Student: How does a binder grip a site where acidic side chains, greasy patches and exposed backbone sit side by side? The target is the bacterial UPF0102 protein AMK73_00335, and the binder is a nanobody, numbered sequentially along its chain.

Target: MGRRGEREAADHLKRLGYTILERNYRIRQGEIDLVAFRDGVLAFVEVRAQTEPAMVDALYTITRRKQRRIIKAAQTYVALNAVERGEVELRFDVVAVLFNDRGQRRDIRHIEGAFQETPKGFT

Starting nanobody: DVQLVESGGGVVQPGGSLRLSCVASGYTSSIFIMGWYRQAPGKEREKVAHIFWFGYIKYADSAKGRFTISRDESKNTVYLQMNSLRPEDTAAYYCRASLPYRGESYWGQGTLVTVSS

Modelled complex:
Amino acid sequence: MGRRGEREAADHLKRLGYTILERNYRIRQGEIDLVAFRDGVLAFVEVRAQTEPAMVDALYTITRRKQRRIIKAAQTYVALNAVERGEVELRFDVVAVLFNDRGQRRDIRHIEGAFQETPKGFT
Amino acid sequence: DVQLVESGGGVVQPGGSLRLSCVASGYTSSIFIMGWYRQAPGKEREKVAHIFWFGYIKYADSAKGRFTISRDESKNTVYLQMNSLRPEDTAAYYCRASLPYRGESYWGQGTLVTVSS
Repeated sequence: MGRRGEREAADHLKRLGYTILERNYRIRQGEIDLVAFRDGVLAFVEVRAQTEPAMVDALYTITRRKQRRIIKAAQTYVALNAVERGEVELRFDVVAVLFNDRGQRRDIRHIEGAFQETPKGFT
Repeated sequence: DVQLVESGGGVVQPGGSLRLSCVASGYTSSIFIMGWYRQAPGKEREKVAHIFWFGYIKYADSAKGRFTISRDESKNTVYLQMNSLRPEDTAAYYCRASLPYRGESYWGQGTLVTVSS
């Protein structure tokens, strides 16, 4: 399911004109399911997949802990590729994939900017 | 080890054109980002234009419509065609490159562009 959901999400993004730059990017402190690029936006994508009956609202909600792990991995990706400020915009997205109980894809949705890099305000 | 060599700078009248070249050598992996920065006397270094390995190009507002970045992959060379030059384009122009997962920027020595009557 997870591998199938990620493939469905990647294919969906490609149909929307994204270039997939990385899949399953991992560091010790976090991970990103897909790194994608379109029109000056570097999108760090969390893929959520479930089979019906699904907790539909839960597909879109990313815990603060998970957000921090994705943000940390994204910061590392940017630093290791020496991406300078202003060369791209960074965005954190969710792609939600819903399957029926026969394993057929029922729905796929892309939520652009599902959360922000600023995990909290000033101390 | 990684070396970037700029050329093509010079003195030109307002409204003129110049073509800068940046030749990269001393590496075995693909370049991730390559592009041009400039620094005028007494000012901060600013972005001009850059190109990603997958072909995306971005221009600074000051460069849009007048400057064109291009790449010759067979020669590891990036060009900056500068048209309709103005006195405010006077600066040292620097080439920058990054390599995948190296965590470093590489810079050339710079080439001077002077736009003056």

Tutor: It has to cover the greasy parts while finding partners for the polar groups it shields from water. Every structure and binding effect we discuss is computed, not measured. Each mutant is compared with the baseline, the best design so far.

Student: What do isoleucine in place of Phe32 and aspartate in place of Glu104 do to binding?

Tutor: They are predicted to impair it severely. In CDR1, Phe32 rests against target Asn81, while Glu104 in CDR3 only grazes target Ala82. The mutant has no reliable pose, and either replacement could be responsible.

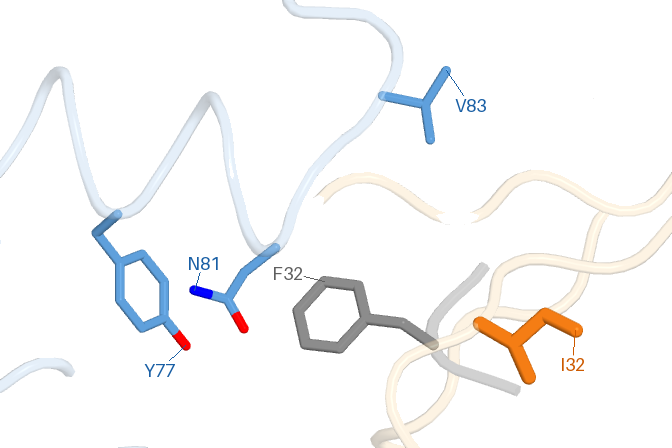
Isoleucine in place of Phe32 near target Tyr77, Asn81 and Val83, with the old side chain gray, the new one orange and target residues blue. The close-ups each come from a single predicted structure, whose polar contacts are dashed; the text goes by what most predictions agree on, which may be fewer bonds.

Student: Where does a mutant with tyrosine in place of Arg96 and phenylalanine in place of Tyr101 land?

Tutor: Far below the baseline in the predictions, with no dependable pose. In CDR3, Arg96 forms salt bridges with target Glu84 and Glu87, and Tyr101 hydrogen-bonds to target Glu22. Removing the charge and the hydroxyl together plausibly leaves those acids short of partners.

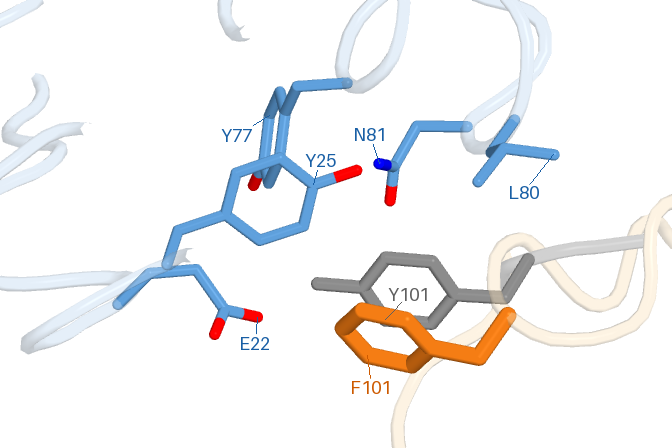
Phenylalanine in place of Tyr101, with target Glu22, Tyr77, Leu80 and Asn81.

Student: Would asparagine in place of Tyr56 make the nanobody bind any differently?

Tutor: Yes, much more weakly by prediction, and its placement becomes uncertain. This CDR2 ring lies against target Phe37 and Gly40, a surface that a short polar amide probably cannot cover.

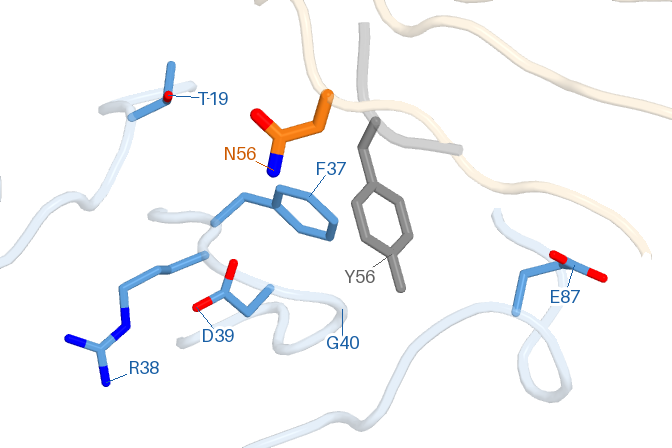
Asparagine in place of Tyr56, with target Phe37, Gly40 and Glu87.

Student: Are serine in place of Trp53 and glycine in place of Tyr101 expected to increase affinity?

Tutor: No, a decrease is expected, and no clear pose emerges. Trp53 in CDR2 only brushes target Leu21, whereas Tyr101 leans on target Tyr77, Leu80 and Asn81. Glycine gives up that side chain and may loosen the loop, though serine could contribute too.

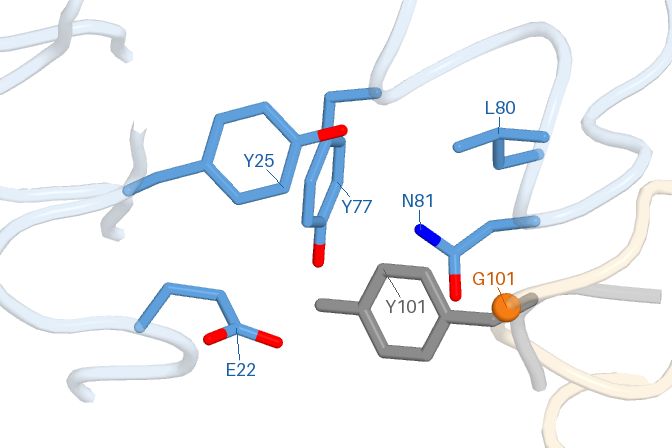
Glycine in place of Tyr101, with target Glu22, Tyr77, Leu80 and Asn81.

Student: With alanine in place of Ile33 and glutamine in place of Tyr56, is affinity gained or lost?

Tutor: A large loss is predicted, without a trustworthy pose. Ile33 in CDR1 sits against target Val83 and Glu87, and Tyr56 covers target Phe37. Both replacements strip away nonpolar surface, so their effects cannot be separated.

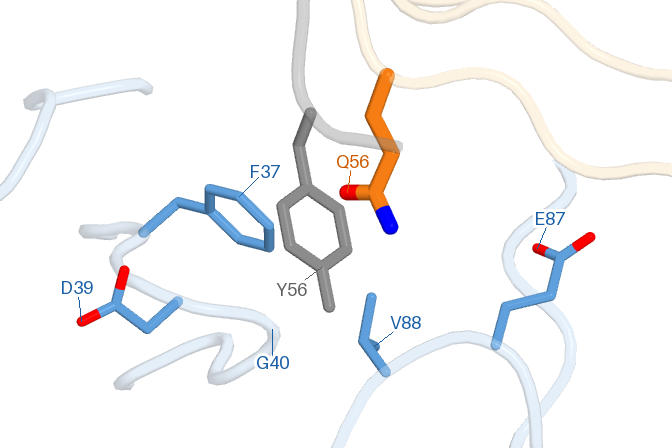
Glutamine in place of Tyr56, with target Phe37, Gly40 and Val88.

Student: What happens to affinity with glutamate in place of Ser98?

Tutor: Computed affinity falls steeply, and the pose is unresolved. This small CDR3 residue hydrogen-bonds to the backbone of target Asn81. Glutamate is longer, cannot donate that bond, and probably brings negative charge too near target Glu84 and Glu87.

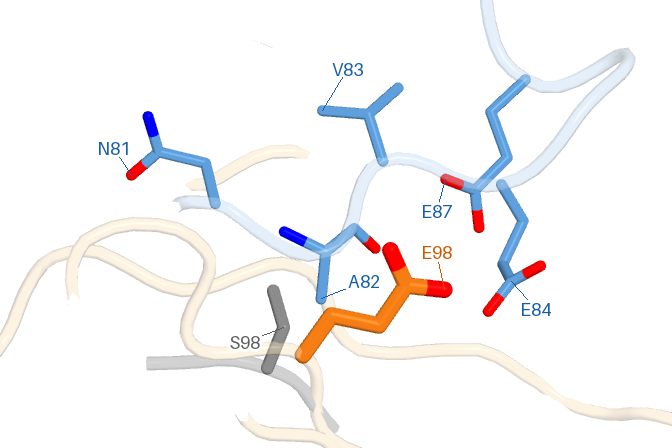
Glutamate in place of Ser98, laid onto the baseline pose, with target Asn81, Glu84 and Glu87.

Student: What do arginine in place of Tyr56 and tyrosine in place of Arg102 do?

Tutor: They greatly impair predicted binding and leave no credible pose. Arg102 in CDR3 holds target Leu80 backbone to backbone, which tyrosine could in principle also do. Losing the ring at 56 is therefore my suspect, though it is not isolated here.

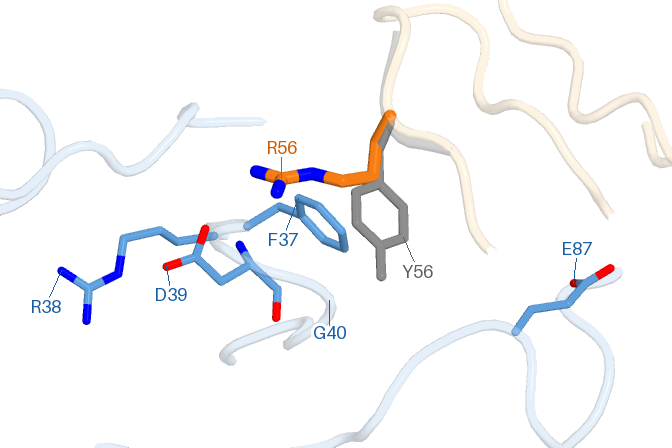
Arginine in place of Tyr56, laid onto the baseline pose, with target Phe37, Asp39 and Gly40.

Student: Where does histidine in place of Ile33 land?

Tutor: Below the baseline, as modelled, with its position on the target in doubt. A flat, polar ring may fit less well than isoleucine against target Val83 and Glu87.

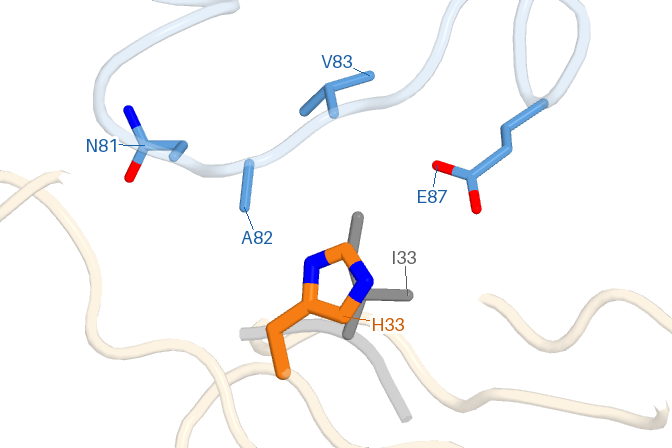
Histidine in place of Ile33, with target Ala82, Val83 and Glu87.

Student: Would serine in place of Phe32 and leucine in place of Tyr101 change binding?

Tutor: Yes, it is predicted to be far weaker, with no settled pose. Both original rings touch target Asn81, and leucine cannot hydrogen-bond to target Glu22 as tyrosine does. Either loss might matter.

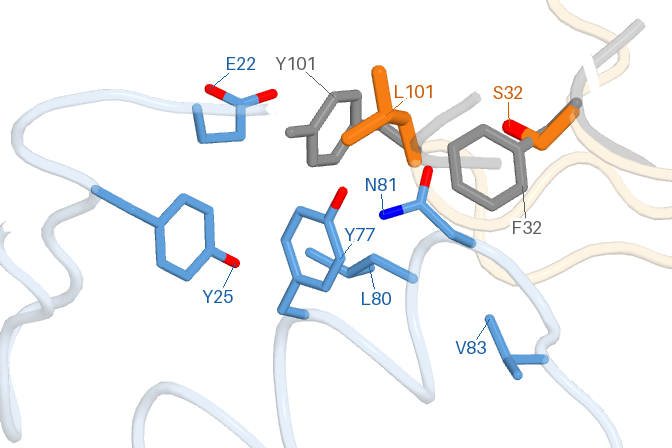
Leucine in place of Tyr101 and serine in place of Phe32, laid onto the baseline pose, with target Glu22, Tyr77 and Asn81.

Student: Are lysine in place of Ile33 and arginine in place of Pro100 expected to increase affinity?

Tutor: Yes, a large increase is expected, and this becomes the baseline. Pro100 in CDR3 hardly meets target Leu80 and Asn81, but arginine forms a salt bridge with target Glu22. Lys33 pairs with target Glu87 and bonds to the backbone of target Ala82. The binder's framework Lys47 also gains a bridge to target Glu84, while its Tyr37 lets go of target Glu87. Positive charge seems to suit this acidic site, though the two replacements share the credit.

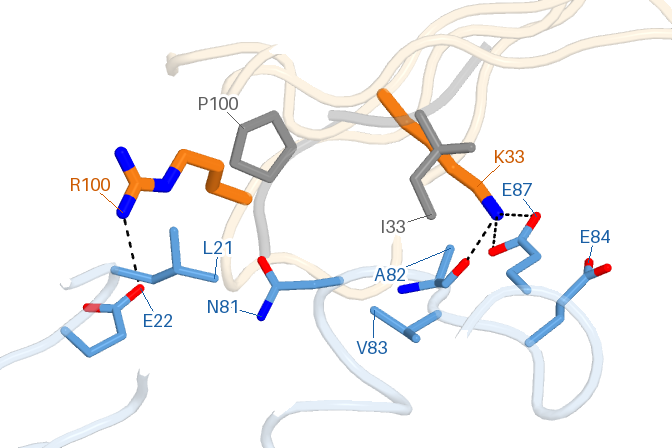
Lysine in place of Ile33 and arginine in place of Pro100, with target Glu22, Ala82 and Glu87.

Student: Is affinity gained or lost with tyrosine in place of Phe54 and glycine in place of Ser105?

Tutor: Much is lost, the predictions say. The CDR2 ring at 54 still lies on target Leu21 and Phe37, and CDR3 position 105 loses only a faint touch on target Ala82. These contacts do not explain so large a drop.

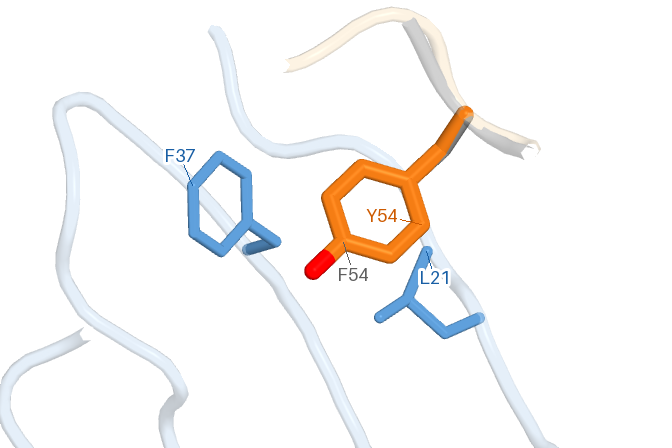
Tyrosine in place of Phe54, with target Leu21 and Phe37.

Student: What happens with tyrosine in place of Phe52 and asparagine in place of Tyr101?

Tutor: Predicted affinity rises, and both are carried forward. In CDR2, Phe52 merely rests on target Glu87, whereas tyrosine hydrogen-bonds to it. Asn101 gives up the ring's packing on target Glu22 and Tyr25, but its amide bonds to both Glu22 and Asn81. Binder Phe32 now reaches target Tyr77, and Lys33 switches from target Glu87 to Glu84. Better polar pairing may explain the gain, which belongs to the two replacements jointly.

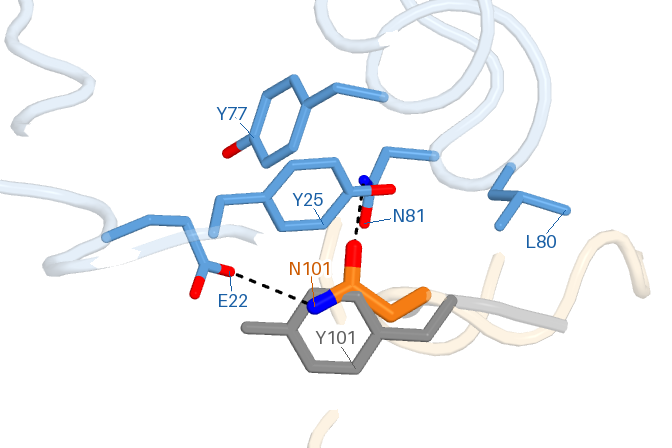
Asparagine in place of Tyr101, with target Glu22, Tyr25 and Asn81.

Student: What does isoleucine in place of Lys33 do?

Tutor: It enhances predicted binding, so the original residue returns to the baseline. Lysine's bridge to target Glu84 and bond to target Ala82 go, and isoleucine only skims target Asn81, Ala82 and Val83. However, binder Ser98 recovers its bond to the backbone of target Asn81, perhaps because the loops settle better. That hints that Arg100 drove the earlier gain, although the surrounding residues have since changed.

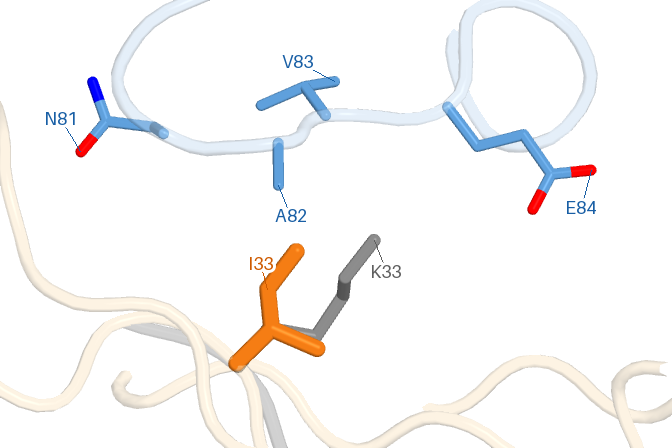
Isoleucine in place of Lys33, with target Asn81, Ala82, Val83 and Glu84.

Student: Where does arginine in place of Tyr52 land?

Tutor: Far below the baseline in modelled affinity. Arginine trades tyrosine's hydrogen bond to target Glu87 for a salt bridge, and bonds to the backbone of target Asn81 and Ala82. But binder Lys47 loses its own bridge to that acid, and binder Phe32 leaves target Tyr77 and Val83. The new charge seems to displace useful neighbors.

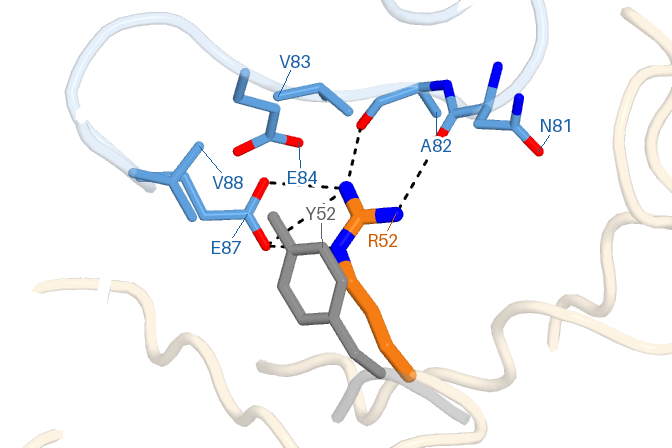
Arginine in place of Tyr52, with target Asn81, Ala82, Val83 and Glu87.

Student: Would arginine in place of Lys58 make any difference?

Tutor: Essentially none is predicted, so lysine stays. At this CDR2 position, both long, positive side chains simply lie against target Glu87.

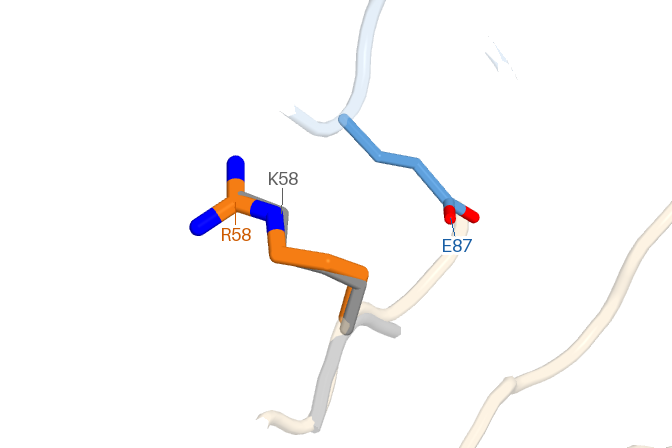
Arginine in place of Lys58, with target Glu87.

Student: Are proline in place of Phe54 and tryptophan in place of Tyr56 expected to increase affinity?

Tutor: No, a large decrease is expected. Proline keeps target Phe37 but swaps Leu21 for Thr19. Tryptophan still covers target Phe37 and Gly40 and adds Asp39, yet loses tyrosine's contact with Val88 and its bond to the Glu87 backbone. Binder Phe32 and Ser98 lose contacts too, suggesting that the pair shifts the whole interface.

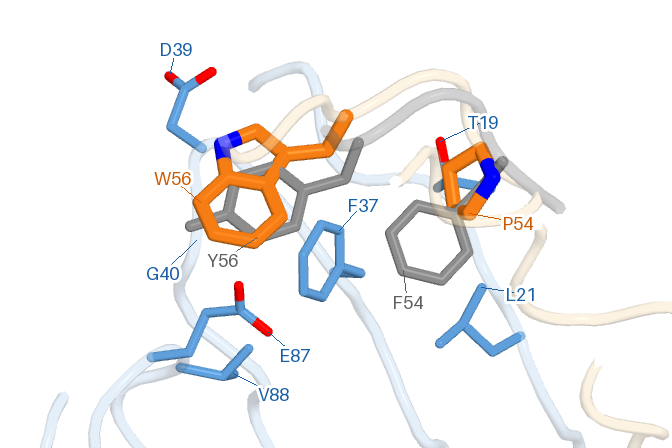
Tryptophan in place of Tyr56 and proline in place of Phe54, with target Thr19, Leu21, Phe37 and Gly40.

Student: Is affinity gained or lost with phenylalanine in place of Tyr52 and proline in place of Gly103?

Tutor: The computed loss is large. Phenylalanine touches target Phe37 and Val88 but cannot bond to Glu87. Proline, lacking a backbone NH, only leans on target Leu80, where the CDR3 glycine makes a backbone hydrogen bond. Binder Lys47 and His50 also lose their bonds to the target's acids. Either replacement could set this off.

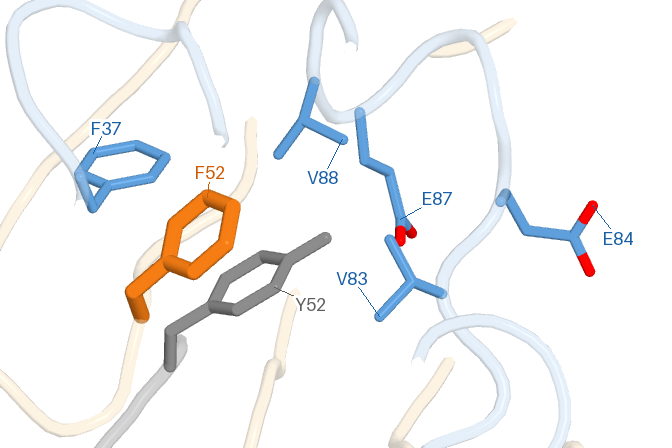
Phenylalanine in place of Tyr52, with target Phe37, Glu87 and Val88.

Student: What happens with asparagine in place of Ser98 and threonine in place of Asn101?

Tutor: Predicted affinity falls sharply. Asn98 rests on target Ala82 without serine's bond to the Asn81 backbone. Thr101 holds target Leu80 and Asn81 through its backbone but drops the side-chain bonds to Glu22 and Asn81. Both seem to undo well-matched polar contacts.

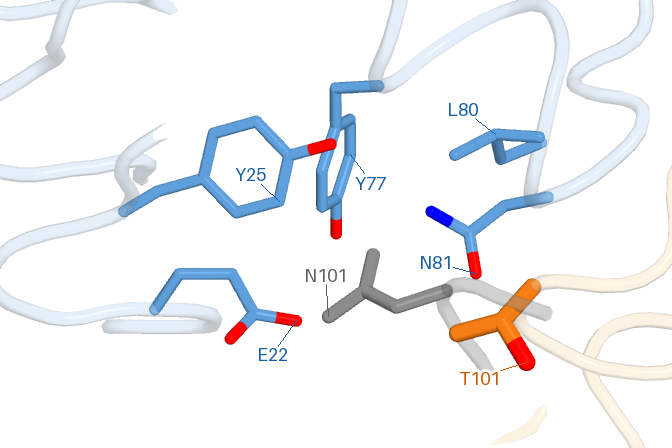
Threonine in place of Asn101, with target Glu22, Leu80 and Asn81.

Student: Which design is best overall?

Tutor: The one with tyrosine in place of Phe52, arginine in place of Pro100 and asparagine in place of Tyr101. It is predicted to bind far better than the start, with a confidently modelled interface.

Its sequence: DVQLVESGGGVVQPGGSLRLSCVASGYTSSIFIMGWYRQAPGKEREKVAHIYWFGYIKYADSAKGRFTISRDESKNTVYLQMNSLRPEDTAAYYCRASLRNRGESYWGQGTLVTVSS

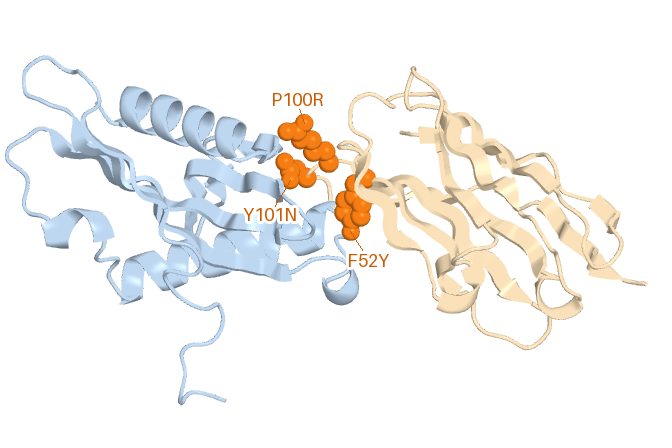
The final complex, with the target pale blue, the binder pale orange and side chains that differ from the start as orange spheres.

Student: So what does this target want from a binder?

Tutor: The predictions favor aromatic cover from binder Phe54 and Tyr56 over target Leu21 and Phe37, and from Phe32 against target Tyr77, Asn81 and Val83. They favor well-placed partners for the acids: Arg100 and Asn101 for target Glu22, Lys47 for target Glu84 and Glu87, and His50 and Tyr52 for target Glu87. Binder Ser98, Arg102 and Gly103 hold the backbone of target Leu80 and Asn81, with small residues favored at 98 and 103. Isoleucine suits position 33, and either lysine or arginine suits 58.

They argue against losing tyrosine at 56, putting an acid at 98 or crowding in positive charge at 52, and probably against proline at 103. An extra salt bridge appears to help only when the neighboring contacts can survive it.